The binder, an antibody Fv, covers a lysine-rich surface of a thioesterase from Alphaproteobacteria, made up of strands, loops and a little helix. Structures and binding effects alike are model predictions, and experiments might show otherwise.

Target: MGKKKYKITKDLIDPNNHVGEDKYYNIGLKALWQMNKDSGMDKIFLEENIAPVTFNSEIKFFKEIFKNEYIEVSIDIYSVPNDLKKWERIIKIYNHKNELSAQINSKGAFFNLETRKIQKPSKKIIDMFKETDYANY

Starting design: VH: EVQLVESGGGLVQPGGSLRLSCAASGFTLGEHEISWVRQAPGKGLEWVASIHADADHIDYADSVKGRFTISADTSKNTAYLQMNSLRAEDTAVYYCARVEMGPGAFALWGQGTLVTVSS VL: DIQMTQSPSSLSASVGDRVTITCRASQDIRSYLAWYQQKPGKAPKLLIYSASSLESGVPSRFSGSGSGTDFTLTISSLQPEDFATYYCQQSWDDAYTFGQGTKVEIK

Here is the predicted structure of the unmutated complex.
């Protein structure tokens, strides 16, 4: 499980003084992109011309989040048994009281940007995933 | 007992350096945003810098950016303000305070430590 | 940065008077406004947060109102211990800014 903490700043607040509906997803993806950068996975994806592509996401909202909170994002990515071309991702967002405030469940696949086809990740990518704290391979 | 205690103030010449400490007790410092707020003699309050150690979040006022560095040592439950290239206008009582999540107000303050920058 | 302007800069009042201090923000800060009391040689003390919420242990004669850009601190019946300087502070931006202060003197 990968974890990141973030301050809720004014750019995330809707007219009703809560984190905007769309901003939960933005916060979740920001945490993911930072984890990929910190692990070096972003560089390997670029070198191999491969990208994870999301087919669908489901988001559930449980609690409001307010400005000046510090929230925690947890991320887990899973291989699909017997189909390494595909992945599943769970992003959980917790408010400052450690209450689950939103959950984003996503499914997708690895996409080769040159051939424009779904393909399984290389052994190098799989080995890199095994070294991270957010990928469960 | 929840408290903050500043130390490290004193007299320093222009261009000099000084490090202030803010020791927290009764709570885990790294779980909270801690700010330094200063007050020049006979003047109002001025926010200087903030840190949330667990979130790796740091902000500075424009007046001190590049000269001051805020940091924390969570194992010592202490925040620090490293002040370099000090100027006469940095003369102030320096308070540390805890930011209340949500309101962004300062409910918990230390007693302050005086920094005097003078020839 | 968001500029906070207090009025008046100072005032004199008698025990029992109703005192009103205003704070104007240079831009909309919603209700992210706090009020502080400071006595000479002491750290500031939080009175009001979120524009109108009374901090625990603060006497009910203190009240806050306003939203957006215009805010008011009211002391309904001034007491001798209320002789102090009062500051507003915004927390809409991460660069927290204070008003210049209002000194309240008791005659």
């Amino acid at each position: 499980m990968g974890k990141k903490k973030y301050k809720i700043t004014k750019d995330l607040i809707d007219p009703n003084n809560h984190v905007g509906e769309d901003k939960y997803y933005n916060i979740g993806l920001k945490a993911l992109w930072q984890m990929n950068k910190d692990s070096g996975m972003d560089k390997i994806f670029l070198e191999e011309n491969i990208a994870p592509v999301t087919f669908n996401s489901e988001i559930k909202f449980f609690k409001e989040i307010f400005k000046n909170e510090y929230i925690e994002v947890s991320i887990d990515i899973y291989s699909v048994p017997n189909d390494l071309k595909k992945w599943e991702r769970i992003i959980k967002i917790y408010n400052h009281k450690n209450e689950l405030s939103a959950q984003i469940n996503s499914k997708g696949a690895f996409f080769n940007l040159e051939t424009r086809k779904i393909q399984k990740p290389s052994k190098k990518i799989i080995d890199m995933f095994k070294e991270t704290d957010y990928a469960n391979y | 007992e929840v408290q903050l205690v500043e130390s490290g103030g004193g007299l320093v010449q222009p261009g000099g350096s000084l490090r202030l400490s803010c020791a927290a007790s009764g709570f885990t410092l790294g779980e909270h945003e801690i700010s330094w707020v200063r007050q020049a003699p006979g003047k109002g309050l001025e926010w200087v810098a903030s840190i949330h150690a667990d979130a790796d979040h740091i902000d500075y006022a424009d007046s001190v950016k590049g000269r001051f560095t805020i940091s924390a040592d969570t194992s010592k439950n202490t925040a620090y303000l490293q002040m370099n290239s000090l100027r006469a206008e940095d003369t102030a009582v320096y308070y540390c305070a805890r930011v209340e999540m949500g309101p962004g107000a300062f409910a918990l303050w230390g007693q302050g430590t005086l920094v005097t920058v003078s020839s | 940065d968001i500029q906070m302007t207090q009025s008046p800069s100072s005032l004199s009042a008698s025990v029992g008077d109703r005192v009103t201090i205003t704070c104007r923000a240079s831009q909309d800060i919603r209700s992210y406004l706090a009020w502080y009391q400071q006595k000479p040689g002491k750290a500031p003390k939080l009175l009001i947060y979120s524009a109108s919420s009374l901090e625990s242990g603060v006497p009910s004669r203190f009240s806050g109102s306003g939203s957006g850009t215009d805010f008011t601190l009211t002391i309904s019946s001034l007491q001798p211990e209320d002789f102090a300087t009062y500051y507003c502070q915004q927390s809409w931006d991460d660069a927290y800014t204070f008003g210049q202060g209002t000194k309240v003197e008791i005659k």

Numbering is sequential along each chain, and residues without a heavy-chain or light-chain label belong to the target. Each design alters the template, meaning the best design so far.

## Design 1

Problem: True or false: changing heavy-chain aspartate 54 to tryptophan and light-chain tyrosine 96 to asparagine would favor binding.

Solution: False; the pair is predicted to disfavor it strongly. Heavy-chain Asp54 forms a salt bridge with target Lys5, which the uncharged tryptophan only grazes. Light-chain Tyr96 hydrogen-bonds to Lys7, whereas the shorter asparagine makes no lasting contact. Either loss could be responsible.

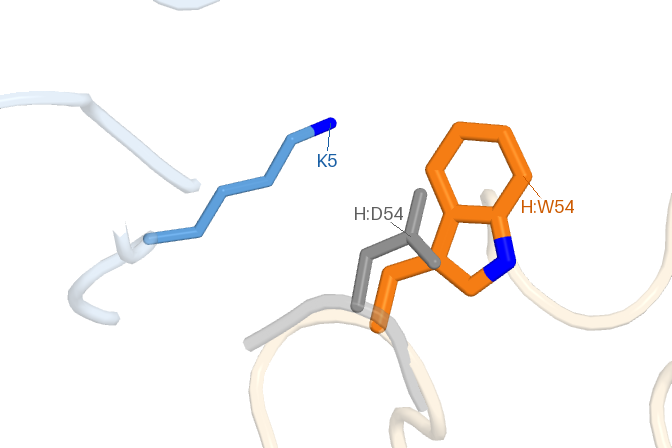
Heavy-chain aspartate 54 to tryptophan beside Lys5, with the old side chain gray, the new one orange and target residues blue. Only one of the repeated predictions is pictured each time, with dashes for its possible hydrogen bonds; the text follows the consensus of the predictions, so the two can differ.

## Design 2

Problem: Are heavy-chain alanine 55 to leucine and light-chain aspartate 93 to asparagine a help, a hindrance or neither?

Solution: A major hindrance, by prediction, leaving no reliable pose. In the template, heavy-chain Ala55 rests against target Lys5 and Tyr70, and light-chain Asp93 pairs with Lys10. Leucine may crowd its neighbors, and asparagine lacks the charge for a salt bridge.

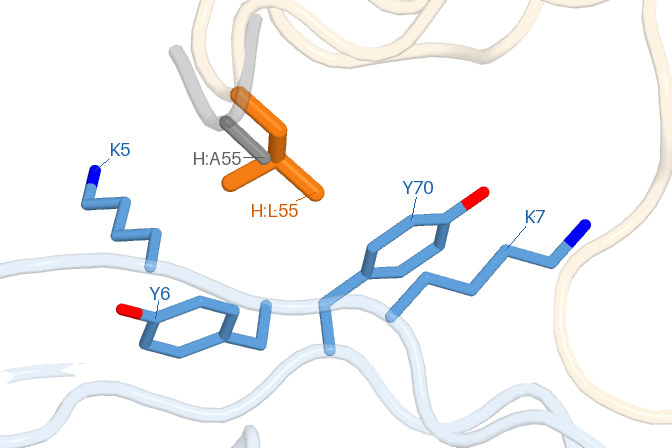
Heavy-chain alanine 55 to leucine near Lys5, Tyr6, Lys7 and Tyr70.

## Design 3

Problem: Are heavy-chain methionine 101 to glutamine and light-chain tyrosine 32 to glutamate likely to strengthen binding?

Solution: Yes, the prediction improves, and this becomes the template. Heavy-chain Gln101 keeps methionine's packing on target Tyr70 and His96, while its amide adds a hydrogen bond to the Tyr70 backbone. Light-chain Glu32 still lies against Lys67 and gains a hydrogen bond to Asn68. Adding polar bonds without giving up packing plausibly explains the gain.

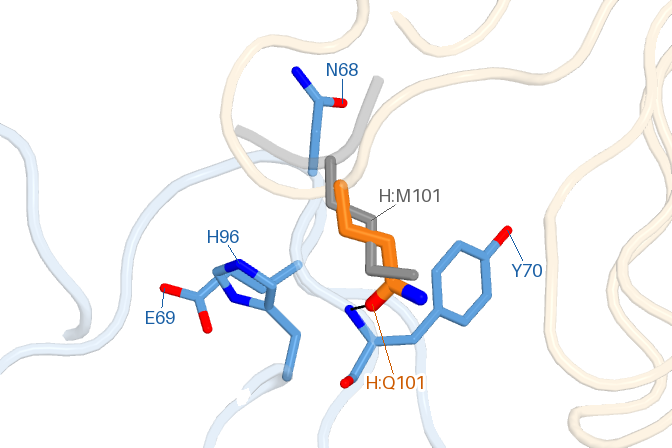
Heavy-chain methionine 101 to glutamine near Asn68, Glu69, Tyr70 and His96.

## Design 4

Problem: How is the bound state affected by heavy-chain histidine 57 to serine and glycine 102 to arginine, with light-chain glutamate 32 to tyrosine and aspartate 93 to serine?

Solution: It is predicted to be greatly destabilised, and its geometry is uncertain. Serine may be too small to replace heavy-chain His57 against target Lys7 and Tyr70, and it cannot supply light-chain Asp93's salt bridge to Lys10. The other changes affect Asn68's partners, heavy-chain Gly102 and light-chain Glu32. No single cause is isolated.

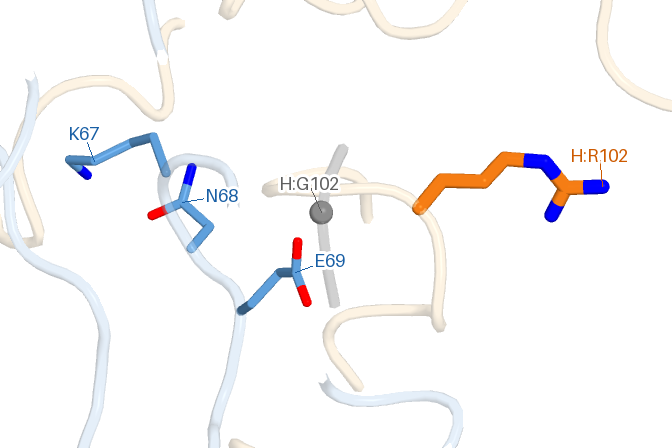
Heavy-chain glycine 102 to arginine, overlaid on the template's pose near Lys67, Asn68 and Glu69.

## Design 5

Problem: True or false: heavy-chain glutamate 33 to tyrosine and histidine 52 to phenylalanine, with light-chain aspartate 93 to glutamate and aspartate 94 to serine, would favor binding.

Solution: False; predicted binding falls sharply, with no dependable pose. Heavy-chain Glu33 and light-chain Asp94 both form salt bridges with target Lys7, so losing both charges is a likely cause. The changes also alter heavy-chain His52, which packs on Tyr70, and lengthen the acid facing Lys10.

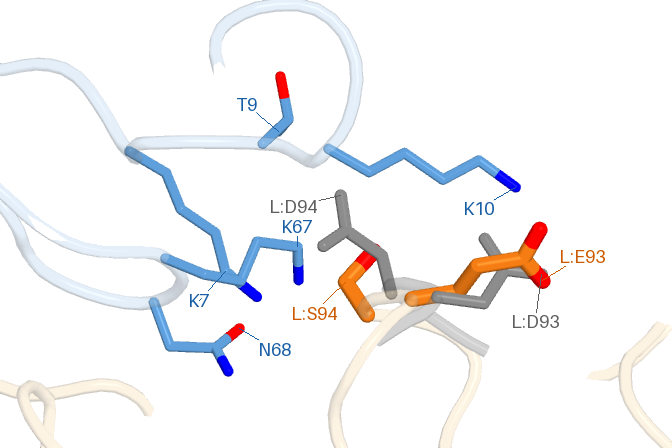
Light-chain aspartate 94 to serine and aspartate 93 to glutamate, overlaid on the template's pose near Lys7, Thr9, Lys10, Lys67 and Asn68.

## Design 6

Problem: What is your verdict on heavy-chain histidine 57 to tyrosine and proline 103 to serine?

Solution: A predicted help, and both are carried forward. Heavy-chain Tyr57 packs on target Lys7 and Tyr70 as histidine does, and heavy-chain Ser103, like proline, only brushes Asn68. The contacts do not explain the gain, though a larger ring may cover the strand surface better.

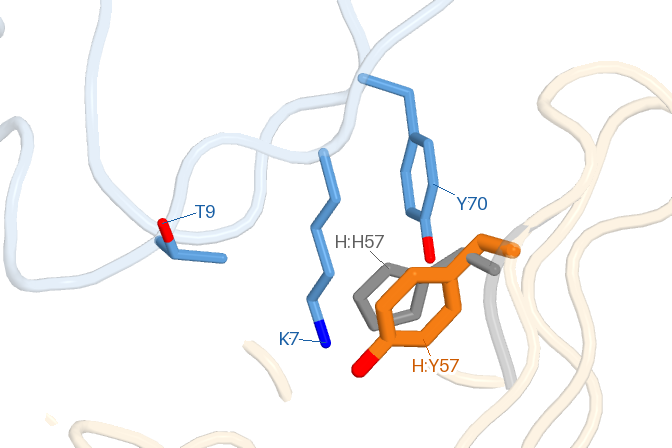
Heavy-chain histidine 57 to tyrosine near Lys7, Thr9 and Tyr70.

## Design 7

Problem: Is binding likely to strengthen with heavy-chain glycine 102 to alanine, plus light-chain arginine 30 to lysine, tryptophan 92 to leucine and aspartate 94 to threonine?

Solution: No, it is predicted to weaken greatly, and no convincing pose emerges. Light-chain Trp92 spans target Lys10, Ile13 and Lys67, a surface leucine probably cannot cover. Threonine cannot replace light-chain Asp94's salt bridges, which now reach Lys7 and Lys67. Light-chain Arg30's bonds to Asp14 and Asn17 and heavy-chain Gly102's to Asn68 may also be disturbed.

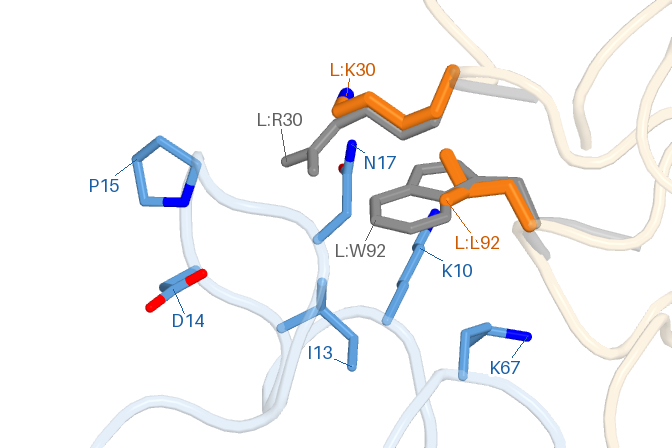
Light-chain arginine 30 to lysine and tryptophan 92 to leucine, overlaid on the template's pose near Lys10, Ile13, Asp14, Pro15, Asn17 and Lys67.

## Design 8

Problem: How would you characterise the impact of light-chain tryptophan 92 to phenylalanine and aspartate 94 to glutamate?

Solution: The modelled complex is destabilised. Light-chain Phe92 keeps its packing on target Lys10 and its backbone bond to Lys67, but no longer packs on Ile13 or Lys67. Light-chain Glu94 keeps the Lys67 salt bridge while trading Lys7 for Thr9 and the Lys10 backbone. Even conservative changes reshape this patch, and the smaller ring may be the costlier one.

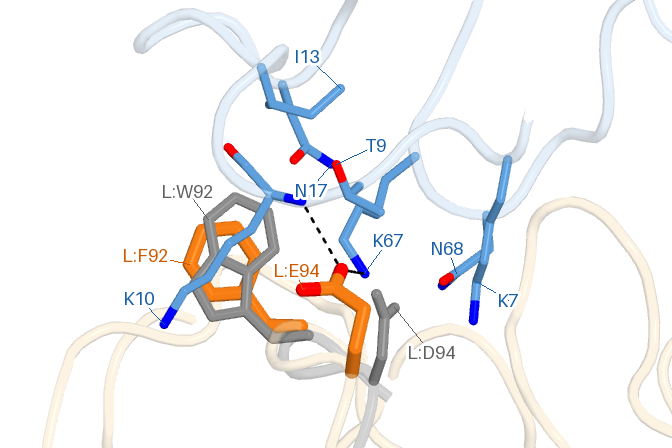
Light-chain aspartate 94 to glutamate and tryptophan 92 to phenylalanine near Lys7, Thr9, Lys10, Ile13, Asn17, Lys67 and Asn68.

## Design 9

Problem: True or false: heavy-chain glutamate 33 to tyrosine and light-chain tryptophan 92 to glutamate would favor binding.

Solution: False; the prediction is much poorer and the pose unresolved. Heavy-chain Glu33 links target Lys7, by a salt bridge, with Tyr70, by a hydrogen bond and packing. Tyrosine removes that charge, while the light-chain glutamate removes the broad ring lying on Lys10, Ile13 and Lys67. Both sites may suffer.

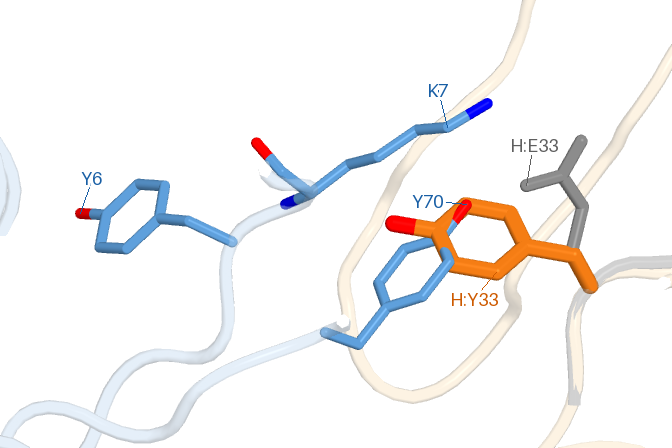
Heavy-chain glutamate 33 to tyrosine, overlaid on the template's pose near Tyr6, Lys7 and Tyr70.

## Design 10

Problem: Do light-chain tryptophan 92 to glutamate and aspartate 94 to glutamine help, hinder or do neither?

Solution: They are predicted to hinder badly. Light-chain Glu92 gains a salt bridge to target Lys67 but loses tryptophan's packing. Light-chain Gln94 merely rests on Thr9, giving up aspartate's salt bridges, and light-chain Arg30 ends up near the like-charged Lys67. Lysines offer hydrocarbon stems as well as charged tips, so an acid is probably a poor substitute for the ring.

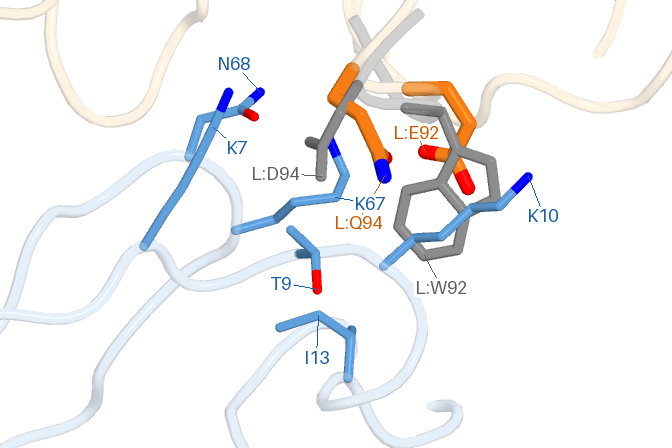
Light-chain tryptophan 92 to glutamate and aspartate 94 to glutamine near Lys7, Thr9, Lys10, Ile13, Lys67 and Asn68.

## Design 11

Problem: Are heavy-chain tyrosine 57 to phenylalanine and glycine 104 to glutamine likely to strengthen binding?

Solution: No, computed binding is far weaker. Heavy-chain Phe57 keeps target Lys7 but leaves Tyr70. Heavy-chain Gln104 presses on Asn68, which glycine scarcely reaches. Meanwhile, heavy-chain Gln101 loses His96 and its Tyr70 backbone bond, and heavy-chain Gly102 loses its backbone bond with Asn68. The added bulk may displace CDR-H3.

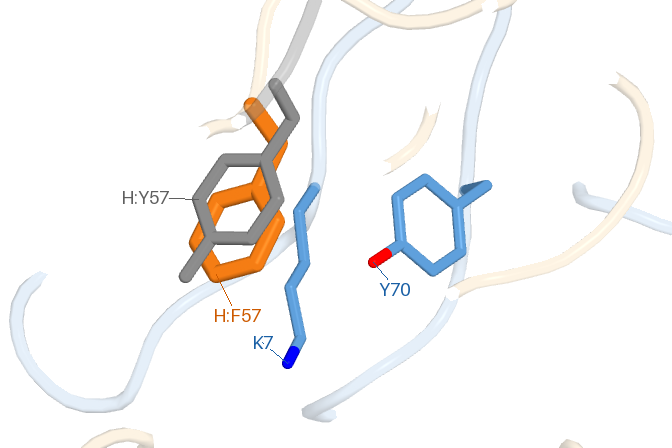
Heavy-chain tyrosine 57 to phenylalanine near Lys7 and Tyr70.

## Design 12

Problem: What happens to the bound state with heavy-chain histidine 52 to tyrosine and serine 103 to arginine?

Solution: It is predicted to be less stable. Heavy-chain Tyr52 still packs on target Tyr70, and heavy-chain Arg103 stays marginal to Asn68. However, heavy-chain Ala55 loses its Tyr70 packing and heavy-chain Gln101 its Tyr70 backbone bond. The larger ring may unsettle this cluster, despite a regained salt bridge between heavy-chain Asp54 and Lys5.

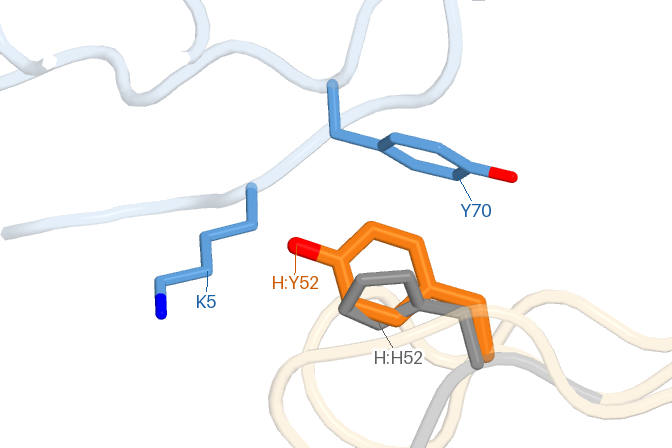
Heavy-chain histidine 52 to tyrosine near Lys5 and Tyr70.

## Design 13

Problem: True or false: heavy-chain glycine 102 to proline, with light-chain arginine 30 to threonine, serine 31 to glycine and glutamate 32 to tyrosine, would favor binding.

Solution: True, by prediction, and this becomes the template. Heavy-chain Pro102 retains a backbone bond to target Asn68 and adds packing on Asn68, Glu69 and His96. Light-chain Tyr32 still packs on Lys67 and bonds to its backbone instead of to Asn68. Light-chain Thr30 gives up arginine's bonds to Asp14 and Asn17, and light-chain position 31 makes no stable contact either way. Proline's packing and rigidity may outweigh the losses, though the credit cannot be divided.

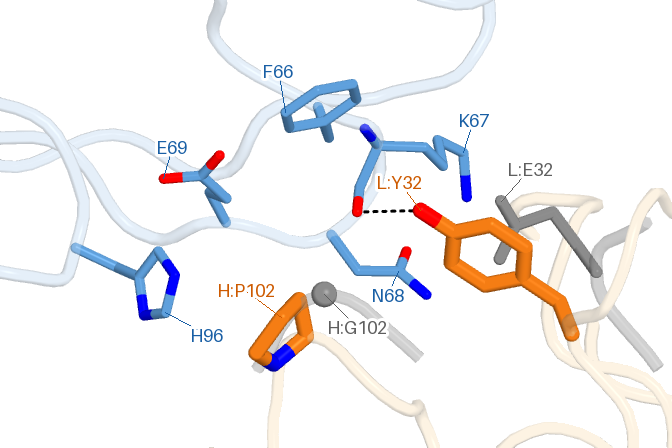
Heavy-chain glycine 102 to proline and light-chain glutamate 32 to tyrosine near Phe66, Lys67, Asn68, Glu69 and His96.

## Design 14

Problem: What is your verdict on heavy-chain proline 102 to leucine and light-chain tyrosine 32 to arginine?

Solution: A predicted hindrance. Heavy-chain Leu102 reaches target Phe66 and keeps Glu69 and His96, but no longer packs on Asn68. Light-chain Arg32 keeps tyrosine's Lys67 contacts and adds a hydrogen bond to Asn68. The contacts alone do not explain the decline; a looser loop or a positive charge beside Lys67 might.

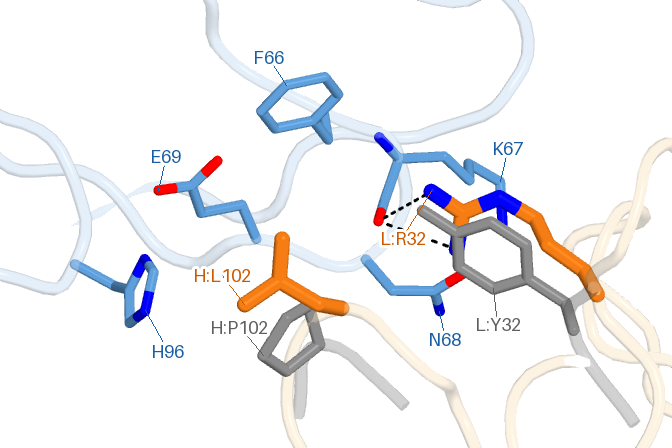
Heavy-chain proline 102 to leucine and light-chain tyrosine 32 to arginine near Phe66, Lys67, Asn68, Glu69 and His96.

## What the target wants

Design 13 is the best overall, with a confidently modelled interface and far better predicted binding than the start. It carries heavy-chain Tyr57, Gln101, Pro102 and Ser103 and light-chain Thr30 and Gly31, with light-chain Tyr32 restored.

Final design: VH: EVQLVESGGGLVQPGGSLRLSCAASGFTLGEHEISWVRQAPGKGLEWVASIHADADYIDYADSVKGRFTISADTSKNTAYLQMNSLRAEDTAVYYCARVEQPSGAFALWGQGTLVTVSS VL: DIQMTQSPSSLSASVGDRVTITCRASQDITGYLAWYQQKPGKAPKLLIYSASSLESGVPSRFSGSGSGTDFTLTISSLQPEDFATYYCQQSWDDAYTFGQGTKVEIK

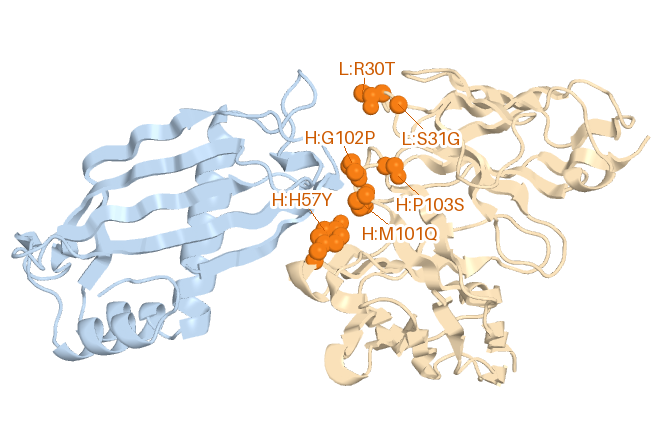
The final complex, with the target pale blue, the binder pale orange and side chains that differ from the start as orange spheres.

The predictions favor acids facing the target's lysines: heavy-chain Glu33 at Lys7, light-chain Asp93 at Lys10 and light-chain Asp94 at Lys67. They also favor aromatics alongside, with light-chain Trp92 across Ile13, Asn17 and Lys67, light-chain Tyr32 and heavy-chain Tyr57 packing on Lys67 and Lys7 respectively, and light-chain Tyr96 hydrogen-bonding to Lys7.

Target Tyr70 appears to suit close packing by heavy-chain His52, Ala55 and Gln101. The Asn68 loop takes backbone hydrogen bonds from light-chain Ser91 and heavy-chain Pro102, whose compact ring also packs there.

Changes came in groups, so individual effects remain inferences. The predictions argue against neutralising those acids, shrinking light-chain Trp92, adding bulk at heavy-chain positions 52, 55 or 104, and placing arginine beside target Lys67 and Asn68.